# Designing a minibinder for a uracil-DNA glycosylase-like protein

The target is a bacterial uracil-DNA glycosylase-like domain-containing protein.

Target sequence: MNLRLYFQYMNAFPSTKKILLVGEAPGHKGCGVTGIPFTSGAAFQDGQHPLLQQLNSQISLPYVESENTATIVWEYLYAKENTPLFWNSFPFHPHPESTQATNRAPTNDEIDEGVRYLREIREWYRPDVVASVGWKGMRGLSKAFPGENFLYIRHPSFGGKRDFISGMENVI

Starting binder: MSYIEEFIEVAREAIKNPKKNGVYLVKDLNKLLQLGKAMGVSLEKIEEIMKNDPRIAIKLLAKDMKGATEEEVKEVEEIVKQ

Here is the predicted structure of the unmutated complex.
Amino acid sequence: MNLRLYFQYMNAFPSTKKILLVGEAPGHKGCGVTGIPFTSGAAFQDGQHPLLQQLNSQISLPYVESENTATIVWEYLYAKENTPLFWNSFPFHPHPESTQATNRAPTNDEIDEGVRYLREIREWYRPDVVASVGWKGMRGLSKAFPGENFLYIRHPSFGGKRDFISGMENVI
Amino acid sequence: MSYIEEFIEVAREAIKNPKKNGVYLVKDLNKLLQLGKAMGVSLEKIEEIMKNDPRIAIKLLAKDMKGATEEEVKEVEEIVKQ
């Protein structure tokens, strides 16, 4: 539900350039709650980005969580002319059992499952620029579009904030 | 040329791009992974290496490439410091 609304609003959102950014997988506190890649419930409540403000009245959240990646991403995007369409190589929420809930990286088989969706999204959105965010996004793009050349942008997690911001300046 | 010589050349190209720090060409990174596999780096090790920033990943690949000399590994280490 939230994802369909996201695509509708992104299709209507003003931009001078269509950008598709491909990450690895949903995190349980961000995309796992919202259904929207790189986006947490806290980004909707605290974020000032016009797209999130428009979506906020329409989306459904079972609860609100904060996620560092989503915070970095949407704070960066606040004043930018263009807003990328976000996607993950594995679009399903991984929710591995442990001390209640933890994130995990997708397997290669899960990334392969996502290849079909990635091809459909690119064909529909027709982006001017496609880039990976992190290694797993790169793997998904390479599997979906063998031989094509894309940019790799450092994922903002694990000390990557500065390099993510620097990399985004080459696509935004 | 040998796989390690090709790896060194690709690593040099991947790093010297003026679009530095957090931006790479997917084709360069894929080629480095392929060369690592060709020189005996296991898929399990590649998964572990891919948890790192690309500069660290390139260094770790070179250290695990079967047949790379100490001098060749040090050359890669110098490349990724640039």

Every structure and every verdict on binding here comes from prediction, not from measurement.

## The binder's first loop and helix 3

What happens when binder valine 23 changes to asparagine and tyrosine 24 to phenylalanine?

Result: The pair is computed to be unfavorable, so the starting design remains the baseline. There, Val23 rests against target Gly167 and Asn170, while Tyr24 lies on target Tyr152 and pairs with its backbone. The candidate has no reliable predicted placement, and neither substitution can be blamed alone.

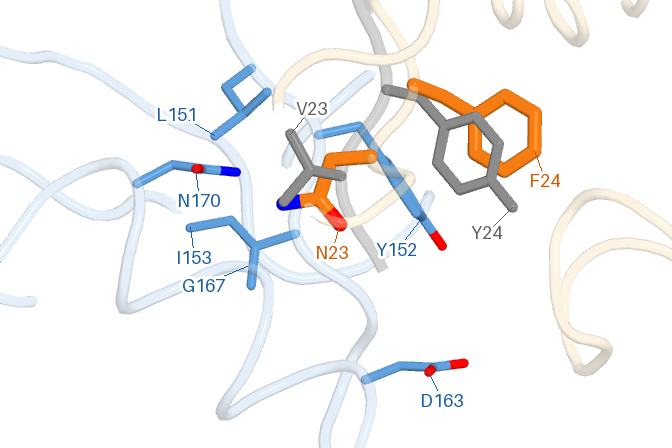
Valine 23 to asparagine and tyrosine 24 to phenylalanine, with old side chains in gray, new ones in orange, and target residues including Tyr152, Gly167 and Asn170 in blue. Each close-up shows one of several predicted models, with close polar atoms joined by dashes; a bond that most other predictions lack is treated as absent in the text.

How does the binder respond to changing leucine 43 to glutamate?

Result: This substitution is computed to be favorable and enters the baseline. Leu43, in helix 3, has no lasting contact with the target, whereas Glu43 forms a salt bridge with target Arg139. Pairing a negative side chain with this positive one probably explains the gain.

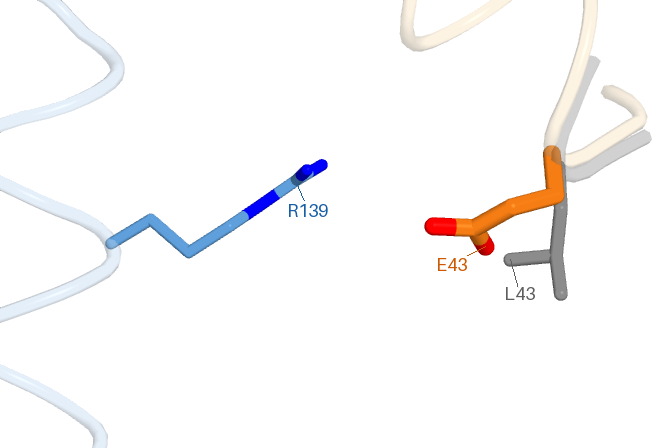
Leucine 43 to glutamate, beside target Arg139.

What follows from changing binder glycine 22 to glutamine?

Result: The change is computed to be strongly unfavorable and is dropped. Gly22, in the loop, only grazes the target, while Gln22 presses against target Asp163. Elsewhere, hydrogen bonds from binder Lys27 to target Asn149 and from binder Asn30 to target Ser142 disappear. The loop may need glycine's small size or flexibility to seat the neighboring helix.

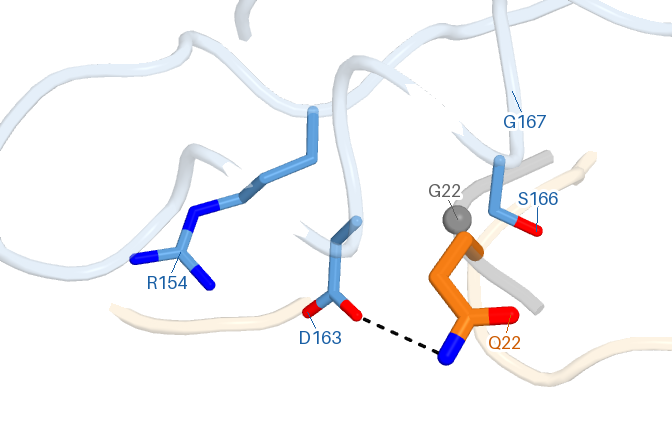
Glycine 22 to glutamine, near target Arg154, Asp163, Ser166 and Gly167.

## Around target Trp135 and Tyr152

What if binder leucine 29 changes to isoleucine and methionine 50 to phenylalanine?

Result: Together they are computed to be unfavorable, and the baseline stands. Ile29 keeps leucine's contacts with target Met138 and Tyr152 but misses Trp135. Phe50 stays on target Trp135 but lacks methionine's contact with Arg139. The binder also loses salt bridges to target Arg139 and Arg154 and a backbone hydrogen bond to Trp135. New contacts elsewhere apparently do not compensate.

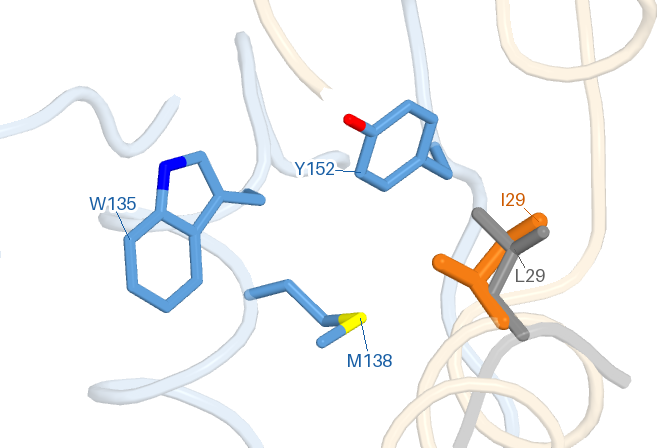
Leucine 29 to isoleucine, among target Trp135, Met138 and Tyr152.

How does binder valine 23 to asparagine fare alongside lysine 51 to arginine?

Result: This candidate is computed to be favorable, and both substitutions carry forward. Where valine offered only packing, Asn23 lies against target Leu151 and hydrogen bonds to target Asn170 and the backbones of Tyr152 and Gly167. Neither lysine nor arginine at binder position 51 touches the target steadily. The asparagine amide, which both donates and accepts hydrogen bonds, is therefore the likelier contributor, though it is not tested alone. The gain comes despite a lost salt bridge between binder Asp53 and target Arg154.

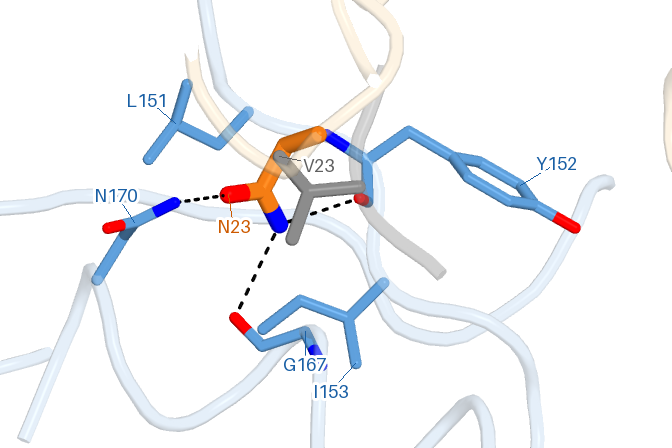
Valine 23 to asparagine, with target Leu151, Tyr152, Gly167 and Asn170.

What comes of changing binder leucine 29 to isoleucine and glutamate 43 to arginine?

Result: The combination is computed to be unfavorable and is not kept. Arg43 replaces the salt bridge to target Arg139 with a close approach of positive charges. Ile29 touches target Met138 but again loses Trp135, perhaps because it branches closer to the backbone than leucine. Repulsion and altered packing could both contribute.

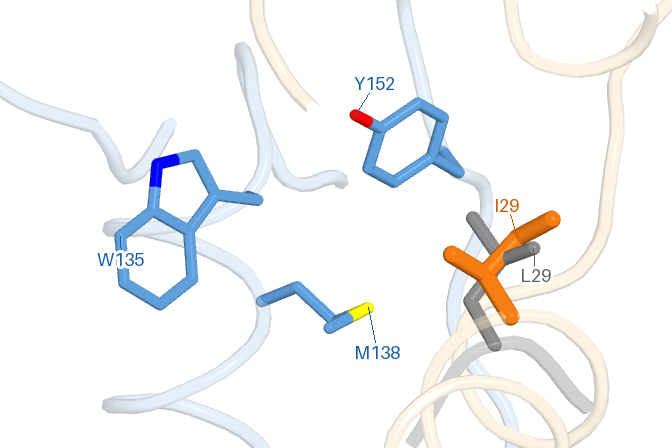
Leucine 29 to isoleucine, facing target Trp135, Met138 and Tyr152.

What is the effect of binder tyrosine 24 to phenylalanine with alanine 57 to glutamate?

Result: The effect is computed to be strongly unfavorable, leaving the baseline unchanged. In the baseline, Tyr24 lies along target Tyr152 and Ala57 sits against target Trp135. The candidate cannot be placed with confidence. A larger, charged residue may fit poorly against the tryptophan ring, but losing the tyrosine hydroxyl could also matter.

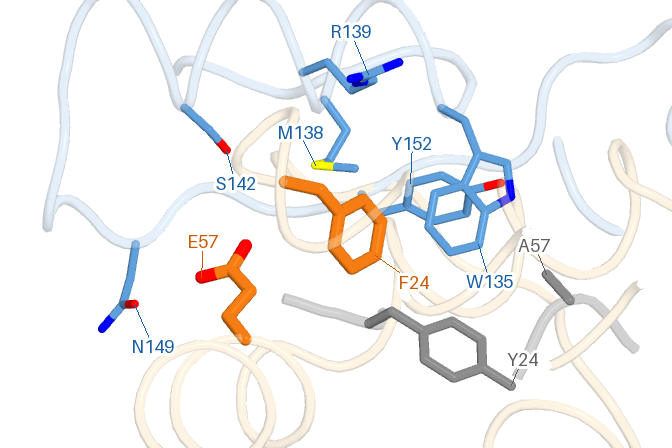
Tyrosine 24 to phenylalanine and alanine 57 to glutamate, overlaid on the baseline's pose near target Trp135 and Tyr152.

What happens with binder asparagine 30 to alanine and leucine 33 to valine?

Result: The pair is computed to be roughly neutral, so the baseline is retained. Both shorter side chains give something up: Ala30 keeps target Met138 but loses Ser142, and Val33 keeps target Trp135 but loses Arg139. Binder Ile46 meets target Trp135 as binder Leu29 leaves it, and binder Lys27 gains a hydrogen bond to target Asn149. These changes may cancel out.

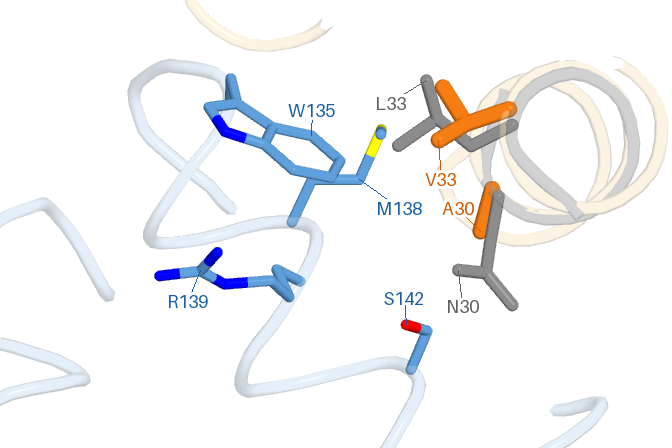
Leucine 33 to valine and asparagine 30 to alanine, with target Trp135, Met138, Arg139 and Ser142.

## The binder's loop with helices 3 and 4

How does the binder fare with leucine 25 to histidine and glutamate 47 to leucine?

Result: Computed to be strongly unfavorable, this candidate is set aside. Baseline Leu25 only brushes target Phe150 and Leu151, but Glu47 forms salt bridges with target Lys136 and Arg139. Leucine cannot make such pairings, which is a plausible cost. Without a dependable model of the complex, the histidine's part remains unclear.

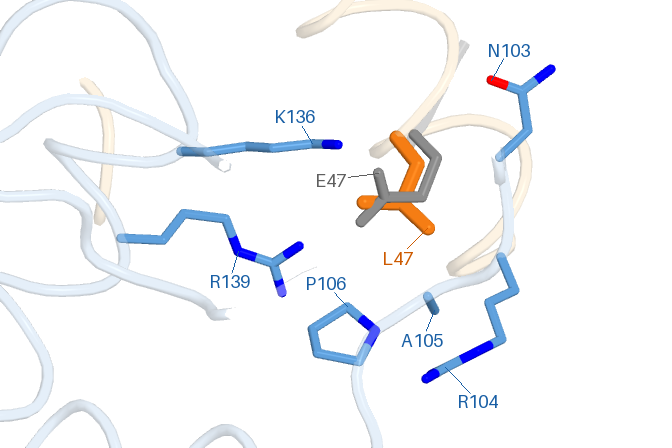
Glutamate 47 to leucine, overlaid on the baseline's pose near target Lys136 and Arg139.

What if binder asparagine 23 changes to leucine and proline 54 to tryptophan?

Result: The substitutions are computed to be highly unfavorable, and neither is kept. No trustworthy placement emerges. Leucine's side chain cannot reproduce the hydrogen bonds of Asn23, and tryptophan may be too bulky where Pro54 nestles against target Trp135 and Tyr152. Either could account for the decline.

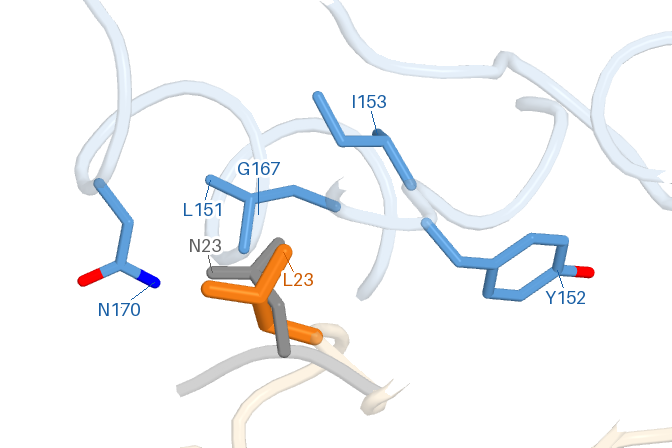
Asparagine 23 to leucine, near target Leu151, Tyr152, Gly167 and Asn170.

What about binder asparagine 23 to glutamine together with methionine 50 to glutamine?

Result: This pairing is computed to be strongly unfavorable, and the baseline holds. Gln23 touches target Leu151 and Asn170 but lacks asparagine's hydrogen bonds, suggesting that the extra methylene misplaces the amide. Gln50 still meets target Trp135 but loses methionine's contacts with Lys136 and Arg139. The two effects cannot be separated.

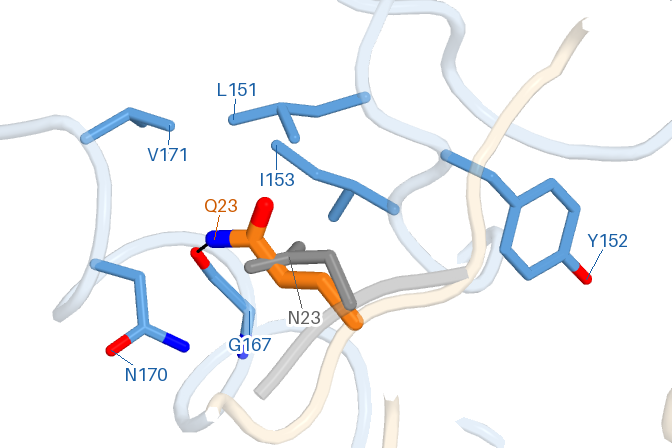
Asparagine 23 to glutamine, beside target Leu151, Tyr152, Gly167 and Asn170.

What does binder proline 54 to tyrosine do on its own?

Result: It is computed to be strongly unfavorable and is discarded. Pro54 fits against target Trp135 and Tyr152 at the start of binder helix 4, whereas the tyrosine candidate has no convincing bound arrangement. Together with the earlier tryptophan candidate, this suggests that the site needs proline's compact shape or rigidity.

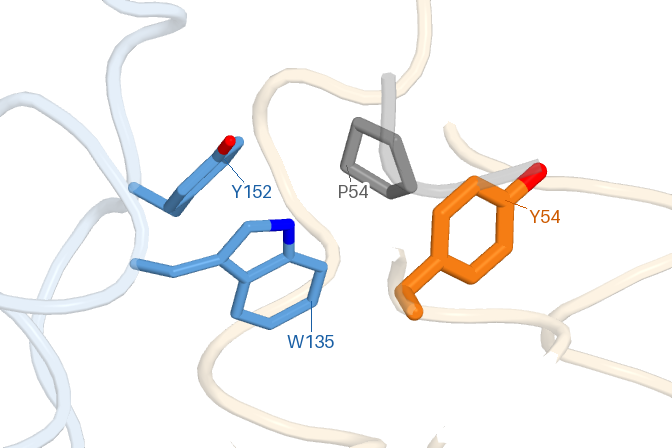
Proline 54 to tyrosine, with target Trp135 and Tyr152.

How does changing binder alanine 57 to aspartate turn out?

Result: The substitution is computed to be very unfavorable, so alanine stays. Its methyl group rests on target Trp135, and with aspartate the binder's position becomes uncertain. Both candidates with an acidic residue here fare badly, which fits a cost for crowding a charged group against a largely nonpolar ring.

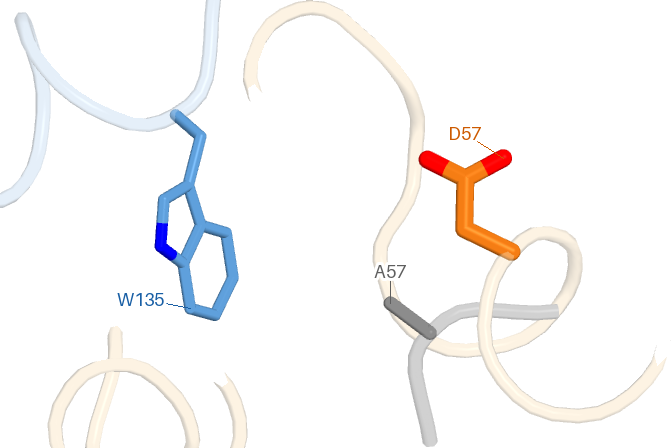
Alanine 57 to aspartate, next to target Trp135.

## Binder helix 2 and the target's loops

What happens when binder lysine 27 changes to methionine?

Result: Methionine is computed to be strongly unfavorable and is not adopted. Baseline Lys27 leans on target Asn149, and the candidate yields no reliable complex. That modest contact does not readily explain so large an effect, although lysine's charged, hydrogen-bonding tip may matter.

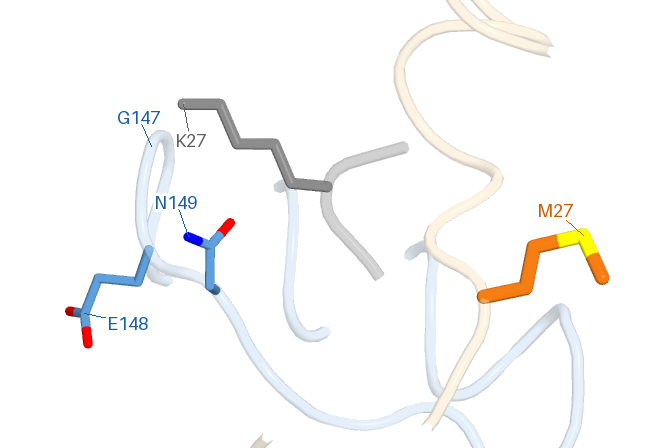
Lysine 27 to methionine, overlaid on the baseline's pose by target Gly147, Glu148 and Asn149.

What follows from binder asparagine 30 to alanine with aspartate 53 to proline?

Result: The pair is computed to be favorable and joins the baseline. Asp53 sits near the similarly charged target Asp163, whereas Pro53 carries no charge and rests against target Arg154. Ala30 only skims target Met138 and Ser142, where asparagine made fuller contact. Meanwhile, binder Val26 reaches target Ser142 and binder Lys27 hydrogen bonds to target Asn149. Reduced repulsion, a stiffer loop and closer seating of helix 2 are all plausible, but neither substitution is isolated.

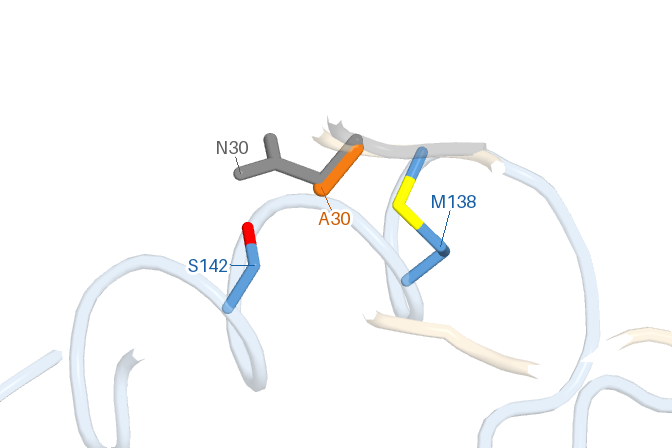
Asparagine 30 to alanine, beside target Met138 and Ser142.

What is the effect of changing binder alanine 30 to serine?

Result: Serine is computed to be strongly unfavorable, so alanine remains. Ser30 gains a hydrogen bond to target Ser142, but binder Val26 loses that residue and binder Lys27 loses its hydrogen bond to target Asn149. Both contacts are also absent in the preceding Asn30 baseline. A polar side chain here may engage the target at its neighbors' expense.

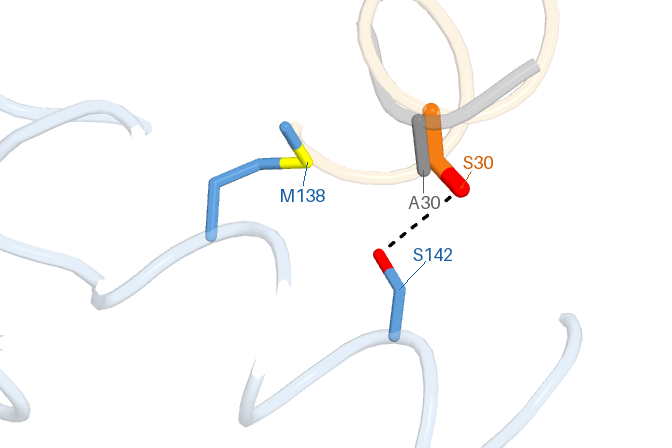
Alanine 30 to serine, beside target Met138 and Ser142.

## The whole interface

The best design overall is: MSYIEEFIEVAREAIKNPKKNGNYLVKDLAKLLQLGKAMGVSEEKIEEIMRNPPRIAIKLLAKDMKGATEEEVKEVEEIVKQ

It carries valine 23 to asparagine, asparagine 30 to alanine, leucine 43 to glutamate, lysine 51 to arginine and aspartate 53 to proline. It is computed to be far more favorable than the start, with a confidently predicted interface.

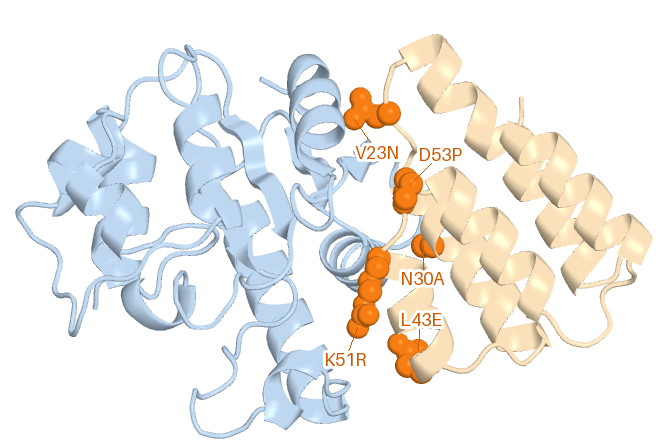
The final complex, with the target in pale blue, the binder in pale orange, and side chains that differ from the start as orange spheres.

The predictions favor a binder that covers the target's Trp135, Met138 and Tyr152 patch with nonpolar side chains: Val26, Leu29, Leu33 and Met50, plus compact Pro54 and Ala57. Binder Tyr24 and Val26 add backbone hydrogen bonds to target Tyr152 and Phe150, respectively, while the short amide of binder Asn23 links the target's strand to its neighboring helix.

Around this core, the predictions favor glutamates at binder positions 43 and 47, facing target Arg139 and Lys136, and lysine at 27, facing target Asn149. They also favor glycine at binder position 22 and alanine at 30, the latter in combination with proline at 53.

They argue against bulky aromatics at binder position 54, acidic residues at 57, glutamine at 22 and methionine at 27. Less certainly, because these come paired with other substitutions, they disfavor isoleucine at 29, arginine at 43, and leucine or glutamine at 23. Serine at 30 is disfavored too, a reminder that a new hydrogen bond need not improve predicted binding when neighboring contacts are lost.